# Fitting a minibinder to an isoleucine among arginines

An isoleucine sits on a loop of the target, a greasy side chain in a site dominated by arginines and lysines. It belongs to a putative ATP-dependent zinc protease domain-containing protein from Verrucomicrobiota, and our binder is an 88-residue minibinder modelled against that surface. Every structure and binding outcome here is a computational prediction, with no assay behind it.

The target sequence, which may be one domain of the protein: MKPLTTIGWREWASLPEWDIEIRAKADTGARSSAVDCSSIEELPDNRVRFTMRLSRKTNLNMTLEAPIAMRKHVRSSTGHGRDRLFVETTLRLGGREKKILISLTCRKRMIHRMLLGREALSGDFVVDSSVDHWATPRKRKKSK

The starting binder: SNLFSVIFVKGKNKVIAILLVPERYERQLQALIDKVYGVVISDIDIFEVEIGGEDYYLVIMYLAKSNLDKFKEELKKFNEKLIEYENQ

This is the structural model for those sequences.
């Protein structure tokens, strides 16, 4: 049985297929992972164009197009339903690499830019909720 | 004394609260935001800034002047949670 990798409640997640690093909160209370987007546009042929907000420090955004890997009908607190779109990409964190599904959402009041939900964490990671950045350094230096 | 900084910019019917919160208090800050958003404040902008080598959240909250007393009460509770955090 493969041992689980310990991570803190926040870590720098690498998404190598998109060539980005993004600070993510490990959220065992959420089933699905999510990333905050400033825009989400469904395209023909089951594809989506979305702009991710990557950093509150640099105001860095990145626009991508990807196949829609899944959609779920979800209800808001007001009872209104809408489709939530999911994309698939590779997560690299703590020496582990796995495909994950990430829901596209617009949640400007949420401090963290990305959530890692139970589907991303299960089987690979255990979260120490008392530790801020265990597997990655708390402060990142920009490389050229 | 507070473990964060706040200033108020008061207009005729509106108030802008500008908070500077050390990054280490992210969890408590998120709890404050969740409690006041859509109830006491109408909008929010959040930035991360570095001052003297330390990271902070610069938080701009927009509220009606009629909500100012309630908002200040929530800030007092927020500071109490920060003090509790530091005493553990």
């Amino acid at each position: 049985m493969k041992p689980l990798t310990t991570i803190g409640w926040r870590e720098w997640a690498s998404l190598p297929e998109w060539d980005i690093e993004i600070r993510a909160k490990a959220d065992t209370g959420a089933r699905s992972s999510a990333v905050d987007c400033s825009s989400i546009e469904e395209l023909p042929d089951n594809r989506v164009r979305f702009t991710m907000r990557l950093s509150r420090k640099t105001n860095l955004n990145m626009t991508l197009e990807a196949p829609i890997a899944m959609r779920k009908h979800v209800r808001s607190s007001t009872g209104h339903g809408r489709d939530r779109l999911f994309v698939e990409t590779t997560l690299r964190l703590g020496g582990r690499e796995k495909k994950i599904l990430i829901s596209l959402t617009c949640r400007k009041r949420m401090i963290h830019r990305m959530l890692l939900g139970r589907e991303a964490l299960s089987g690979d990671f255990v979260v120490d909720s008392s530790v801020d950045h265990w597997a990655t350094p708390r402060k990142r230096k920009k490389s050229k | 004394s507070n473990l964060f900084s706040v200033i108020f910019v008061k207009g005729k019917n509106k108030v802008i609260a500008i908070l500077l919160v050390p990054e280490r208090y992210e969890r408590q800050l998120q709890a404050l935001i969740d409690k006041v958003y859509g109830v006491v404040i109408s909008d929010i902008d959040i930035f991360e800034v570095e001052i003297g080598g330390e990271d902070y959240y610069l938080v701009i909250m927009y509220l009606a002047k009629s909500n100012l007393d309630k908002f200040k009460e929530e800030l007092k509770k927020f500071n109490e949670k920060l003090i509790e955090y530091e005493n553990q």

The binder's first helix surrounds that isoleucine, target Ile111, with Glu26, Leu29, Gln30 and Ile33. Its third strand runs past target Lys108, Arg109, Arg56 and Lys57, while its loop residue Glu23 faces a cluster of arginines.

A script picks the mutations. Each mutant is made from the best design so far, the parent, and compared with it.

## 1. E23V/R24F

Is E23V/R24F better, worse or a tie?

Result: Far worse, by prediction.

In the parent, binder Glu23 forms salt bridges with target Arg10, Arg23 and Arg138, while its neighbour Arg24 only grazes target Arg138. The mutant cannot be placed reliably on the target. Losing the negative charge is a plausible cause, although the two mutations are not tested separately.

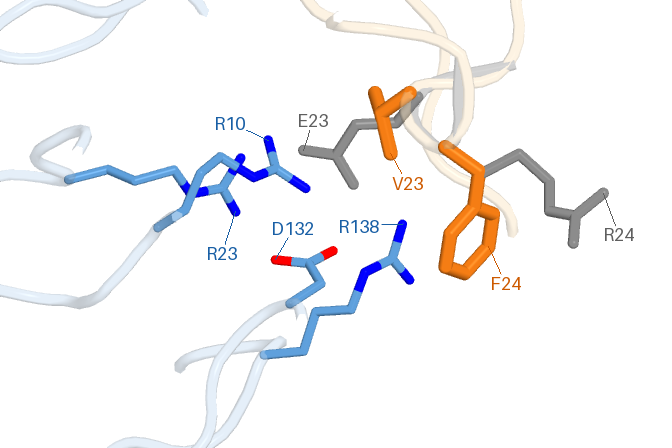
E23V/R24F laid onto the parent's pose, with old side chains gray, new ones orange, and target Arg10, Arg23, Asp132 and Arg138 blue. The close-ups each come from a single predicted structure, whose polar contacts are dashed; some don't hold up in repeat predictions, and the text doesn't count them.

## 2. Q30V/I46Y

Would I regret ordering Q30V/I46Y?

Result: Probably; predicted binding gets much worse.

Binder Gln30 lies against target Ile111 and hydrogen bonds to the backbone there and at Arg109. On the third strand, binder Ile46 rests against target Arg56 and Arg109. The mutant has no trustworthy bound model. Valine cannot make glutamine's side-chain hydrogen bonds, and tyrosine may be too bulky, so either could be responsible.

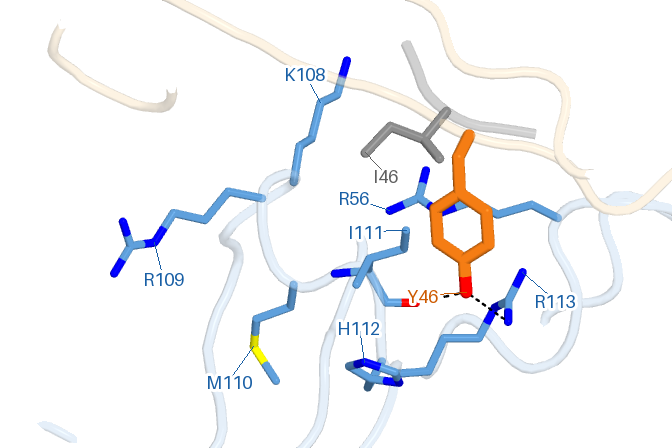
I46Y with target Arg56 and the stretch from Lys108 to Arg113.

## 3. E23P/E48L

Could E23P/E48L give the binder a tighter hold?

Result: No, the modelled hold is looser.

Binder Pro23 makes no lasting contact where glutamate paired with the arginine cluster. Binder Leu48 keeps the third strand's backbone hydrogen bond to target Arg56 and its packing against Arg56 and Lys57, but loses the salt bridge to target Arg23. Both mutations take an acid away from a positive surface, which probably explains the decline.

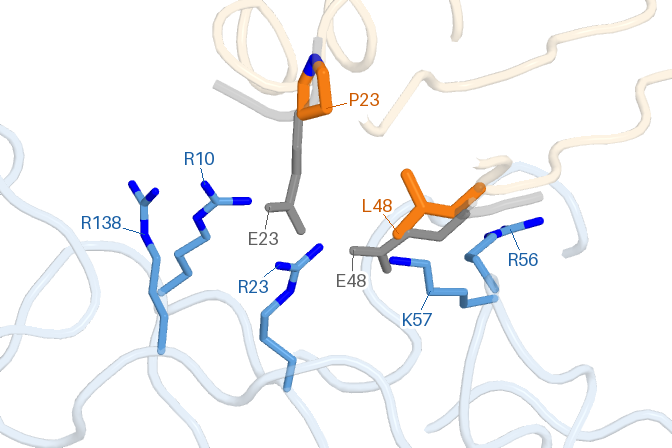
E23P and E48L with target Arg10, Arg23, Arg56, Lys57 and Arg138.

## 4. L32F

Does L32F hurt binding?

Result: No, predicted binding is essentially unchanged.

Position 32 is on the binder's first helix, but neither leucine nor phenylalanine steadily touches the target. A salt bridge appears nearby between binder Asp34 and target Arg109, with no clear benefit. The starting design remains the parent.

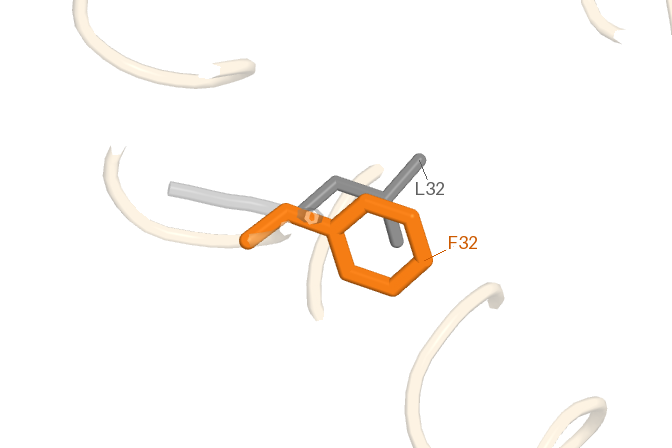
L32F, with no target residue close enough to draw.

## 5. V9I

Which tag fits V9I: better, worse or tie?

Result: A computed tie.

The mutation adds one carbon to a side chain on the binder's first strand. Neither version engages the target, so the interface presumably has little to gain or lose.

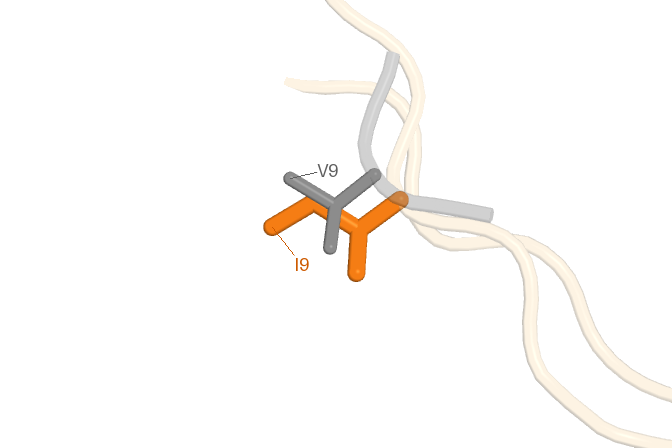
V9I, with no target residue in drawing range.

## 6. E23D/D45E

Is E23D/D45E an order I'd regret?

Result: No, it improves predicted binding.

Binder Asp23 keeps the negative charge on a shorter side chain. It still pairs with target Arg10 and Arg23, lets go of Arg138 in this model, and adds a hydrogen bond from its own backbone to target Arg10. Binder position 45, on the third strand, has no stable target contact before or after.

The contacts suggest a closer fit at position 23, but a contribution from D45E cannot be excluded. Both mutations go forward in the new parent.

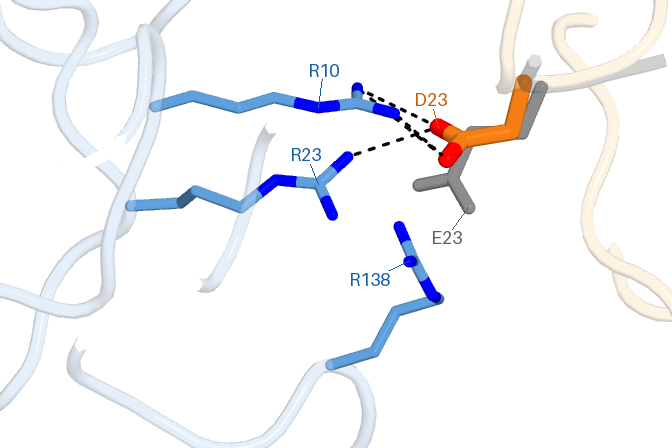
E23D with target Arg10, Arg23 and Arg138.

## 7. K12G

Could K12G tighten the binder's grip?

Result: No, the predicted grip stays similar.

Binder Lys12 sits in a loop with no persistent target contact, and glycine makes none either. Even removing a whole charged side chain seems to matter little here.

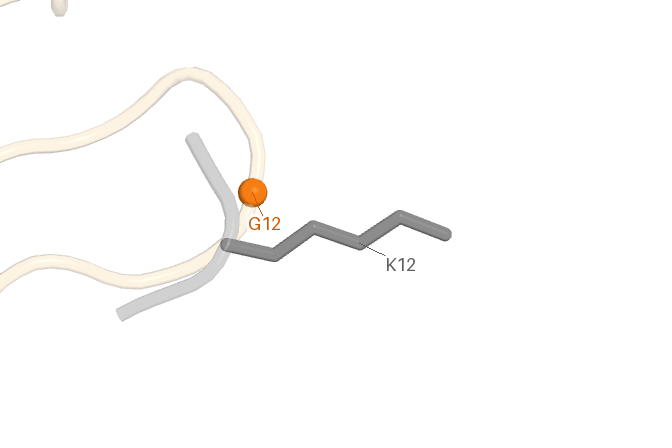
K12G, with no target residue near enough to show.

## 8. I44V

Does I44V harm binding?

Result: No, computed binding is about the same.

On the third strand, binder Ile44 leans on target Lys108 and Arg109 in this parent's model. The smaller valine reaches only Arg109, which suggests that the packing against Lys108 is dispensable. The parent keeps isoleucine.

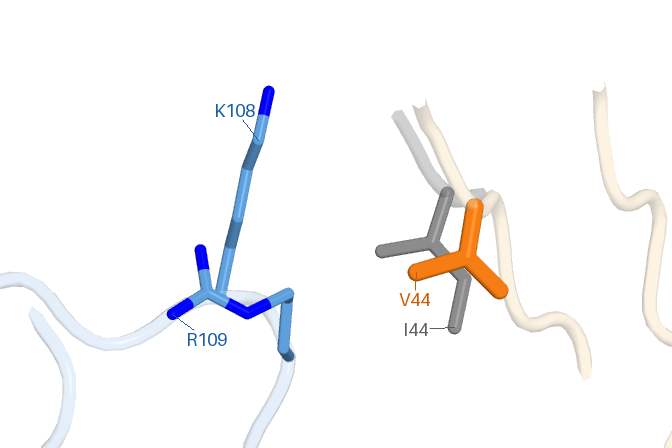
I44V beside target Lys108 and Arg109.

## 9. D23W/R27L

Better, worse or a tie for D23W/R27L?

Result: Predicted to be far worse.

Binder Trp23 lies against target Arg10 but cannot replace aspartate's salt bridges. On the helix, binder Arg27 packs against target Trp9 and hydrogen bonds to the backbone of target Ser129; leucine does neither.

New links appear from binder Glu50 to target Lys139 and from binder Tyr57 to target Arg10, but they apparently cannot make up for the combined losses.

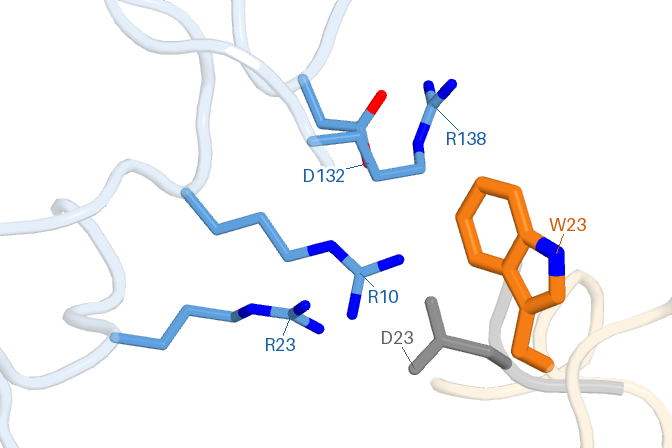
D23W among target Arg10, Arg23, Asp132 and Arg138.

## 10. E26V

Would I be sorry to have ordered E26V?

Result: No, binding is predicted to improve.

Binder Glu26, on the first helix, forms salt bridges with target Arg10 and Arg23, but it also lies against the hydrophobic Trp9 and Ile111. Valine gives up the salt bridges and nestles among target Trp9, Ile111 and His112. Elsewhere, binder Tyr57 gains a hydrogen bond to target Arg10, while binder Asp23 loses its pairing with target Arg23 and comes near the like-charged target Asp132.

The design improves despite these electrostatic costs, so this patch probably suits a compact nonpolar side chain better than a charge. E26V joins the parent.

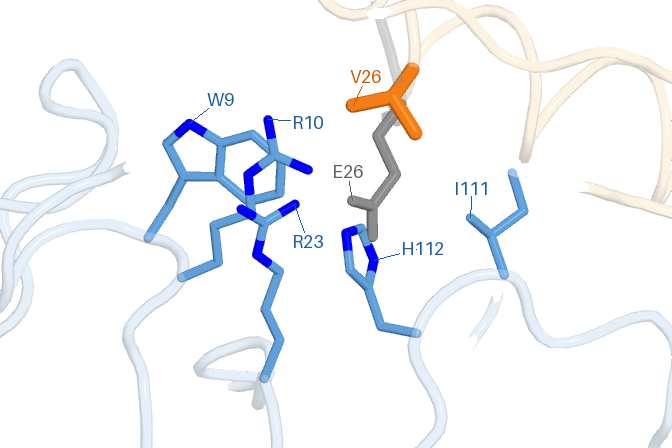
E26V with target Trp9, Arg10, Arg23, Ile111 and His112.

## 11. D23N/I33V

Might D23N/I33V hold the target more tightly?

Result: No, the expected hold is far looser.

In the current parent, binder Asp23 pairs with target Arg10 and Arg138, and binder Ile33 packs against target Arg109 and Ile111. Asparagine keeps aspartate's shape without its charge, while valine shortens the helix side chain. No dependable bound arrangement emerges, and either loss could be the reason.

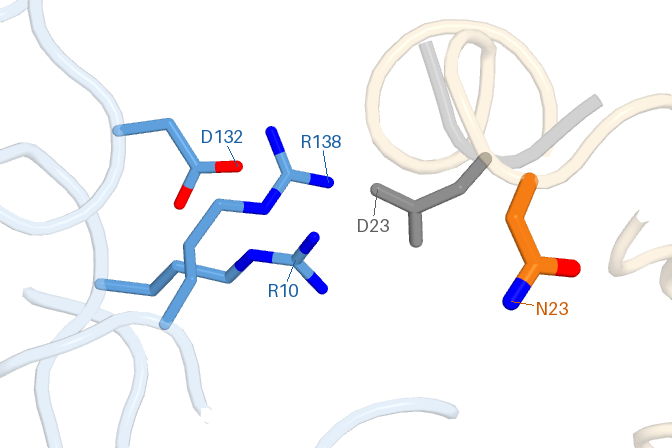
D23N with target Arg10, Asp132 and Arg138.

## 12. V26Q/I46W

Does V26Q/I46W hurt binding?

Result: Yes, it hurts predicted binding badly.

Binder Gln26 still touches target Trp9 and Ile111 and adds a hydrogen bond to the latter's backbone. Binder Trp46, however, leaves isoleucine's partners, target Arg56 and Arg109, to lie along target Met110 through Arg113. Binder Glu48 loses its backbone hydrogen bond to target Arg56, and binder Tyr57 comes off target Ile111.

The large ring may pull the third strand out of place, though V26Q could share the blame. New contacts can come at the expense of existing ones.

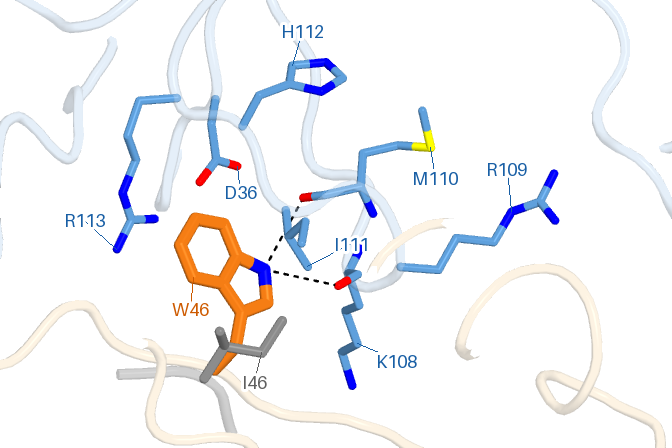
I46W with target Asp36 and residues Lys108 to Arg113.

## 13. D23E/R27K

How does D23E/R27K rate: better, worse or tied?

Result: Worse, as computed.

Both mutations preserve charge and contacts. Binder Glu23 pairs with target Arg10 and Arg138, and binder Lys27 still reaches target Trp9 and Ser129. The losses come elsewhere: binder Val26, Glu48 and Tyr57 part from target His112, Arg23 and Arg10, respectively. Side-chain length and shape may therefore affect how the rest of the binder sits.

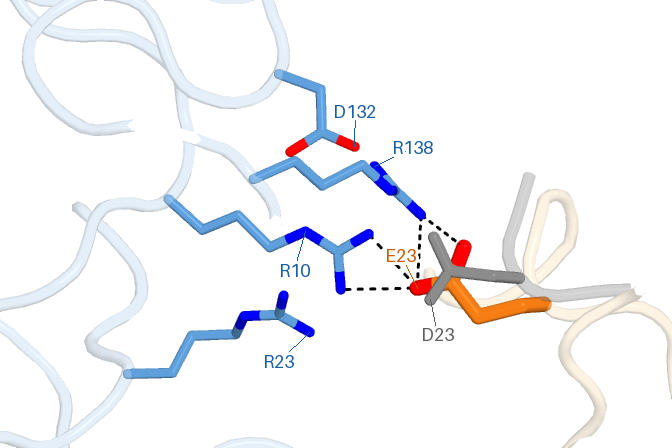
D23E among target Arg10, Arg23, Asp132 and Arg138.

## 14. Q30Y

Would ordering Q30Y be cause for regret?

Result: Probably; modelled binding gets far worse.

Binder Tyr30 touches target Lys25, Ile111 and His112 and hydrogen bonds to His112. Gone are glutamine's hydrogen bonds to the target backbone at Arg109 and Ile111, along with binder Val26's contact with target His112.

This single mutation isolates position 30. Glutamine's amide can both donate and accept hydrogen bonds, and it seems to match this loop's backbone in a way tyrosine cannot.

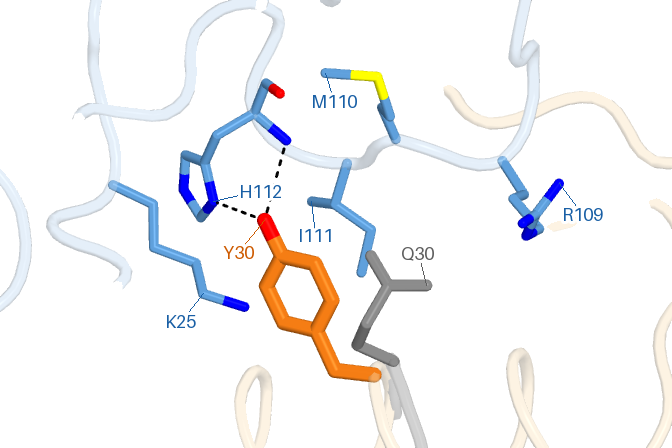
Q30Y with target Lys25, Arg109, Met110, Ile111 and His112.

## 15. I7A

Could I7A strengthen the hold on the target?

Result: No, the computed hold stays similar.

Neither isoleucine nor alanine at this position on the binder's first strand makes steady contact with the target. Trimming a hydrophobic side chain can destabilize a fold, but any such cost does not show in the binding prediction.

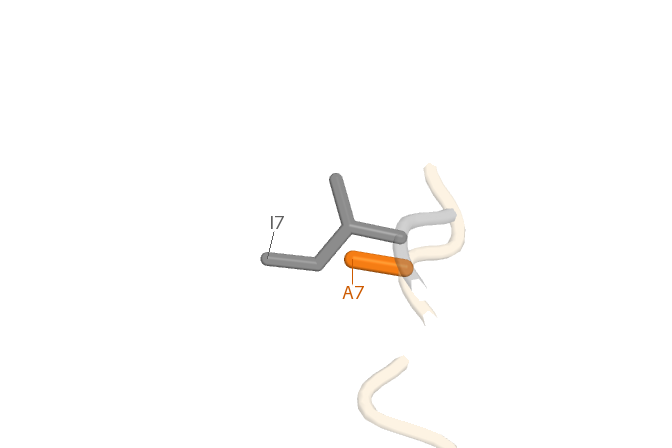
I7A, with no target residue close enough to appear.

## 16. F47D

Does F47D weaken binding?

Result: Yes, predicted binding falls sharply.

Binder residue 47 only brushes target Arg56 in either form, so the contacts do not explain the drop. Perhaps phenylalanine supports the binder's own fold, keeping its strand neighbours Ile46 and Glu48 in position.

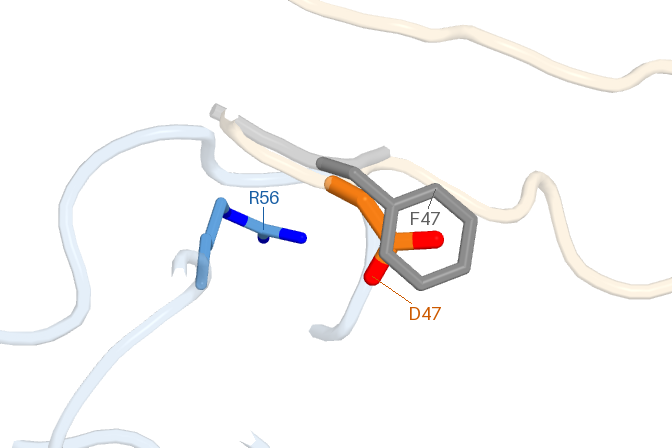
F47D beside target Arg56.

## 17. D55E

Does D55E come out better, worse or level?

Result: Level, in the prediction.

On the fourth strand, binder Asp55 forms a salt bridge with target Lys139, whereas the longer glutamate pairs with target Lys57. Trading one lysine for another looks like an even exchange, and the parent keeps aspartate.

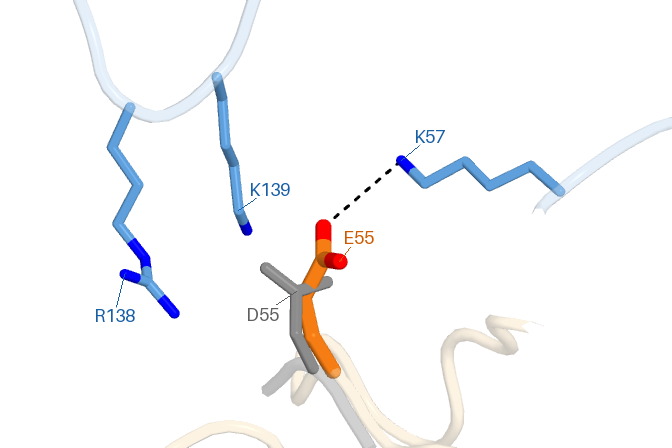
D55E with target Lys57, Arg138 and Lys139.

## 18. Q30E/D43A

Would I regret putting Q30E/D43A on order?

Result: Probably; binding is expected to be much worse.

Binder Glu30 stays against target Ile111 but leaves the loop's backbone for target Lys25 and His112. Binder Val26 loses target His112, just as it does with Q30Y. Glutamate lacks glutamine's hydrogen bond donor, which may explain the switch. Binder Ala43 also gives up a salt bridge to target Lys108, so the damage cannot be assigned to position 30 alone.

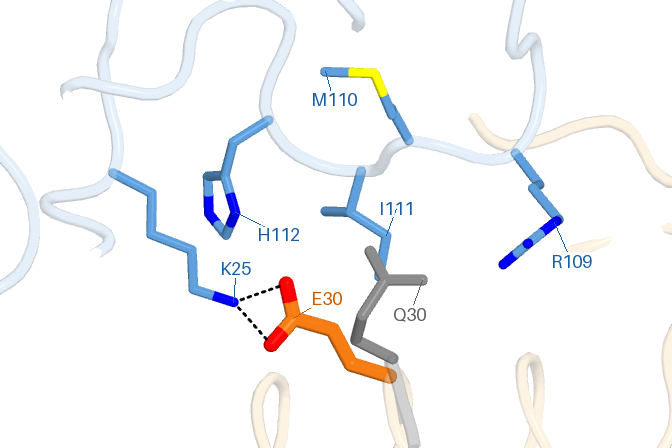
Q30E with target Lys25 and residues Arg109 to His112.

## 19. I44H/D55E

Could I44H/D55E give a firmer hold?

Result: No, the predicted hold is much looser.

Binder His44 contacts target Lys108 and Arg109, and its backbone hydrogen bonds to Lys108, but binder Ile46 loses its packing against Arg109. Binder Glu55 now pairs with target Arg23 and Arg138.

Since D55E alone is a tie, suspicion falls on I44H or the combination. A polar ring may disturb a strand position where both isoleucine and valine fit.

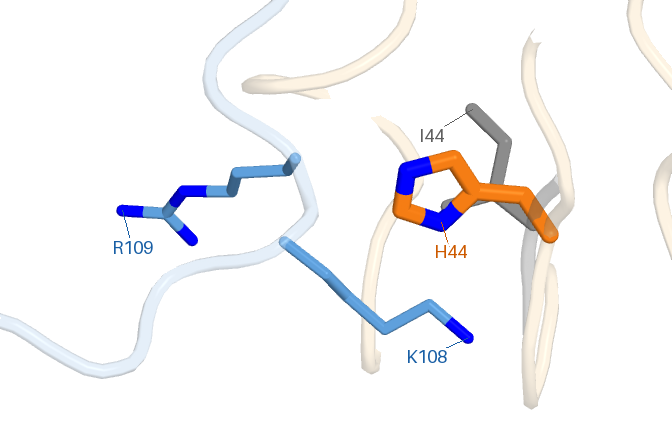
I44H beside target Lys108 and Arg109.

## What this target wants

The best design is mutant 10, which carries E23D/E26V/D45E. It is predicted to bind far better than the start, and its interface is modelled with confidence.

Its sequence: SNLFSVIFVKGKNKVIAILLVPDRYVRQLQALIDKVYGVVISDIEIFEVEIGGEDYYLVIMYLAKSNLDKFKEELKKFNEKLIEYENQ

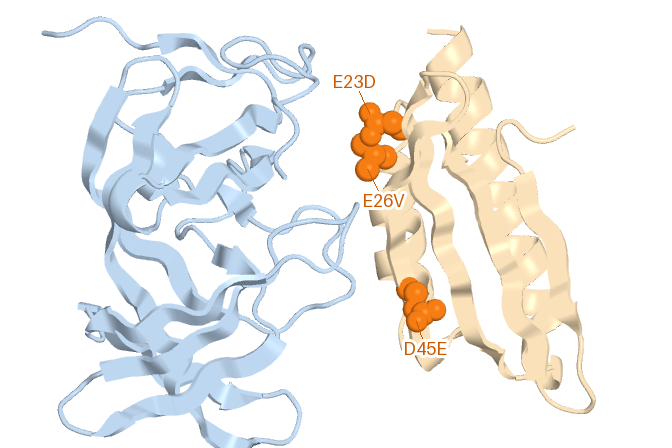
The whole final complex, with the target pale blue, the binder pale orange and side chains that differ from the start as orange spheres.

The predictions favor nonpolar cover around target Ile111, supplied by binder Val26, Leu29, Ile33 and the ring of Tyr57. At position 26, valine beats glutamate despite the nearby arginines. On the same helix, they favor Gln30 for hydrogen bonding to the target's backbone. Binder Arg27 against target Trp9 also looks worth keeping, although it is only changed alongside position 23.

For the target's positive residues, the models favor well-placed acids. Every mutant without an acid at binder position 23 does worse, and aspartate appears preferable to glutamate, though each comparison includes a second mutation. Binder Asp34, Asp43, Glu48, Glu50 and Asp55 supply further salt bridges.

Along the binder's third strand, the predictions favor isoleucine or valine at 44, isoleucine at 46 and phenylalanine at 47, with the backbone bonded to target Arg56. They argue against tyrosine at 30 and aspartate at 47. Less directly, they also warn against other replacements for Gln30, histidine at 44 and large aromatic rings at 46.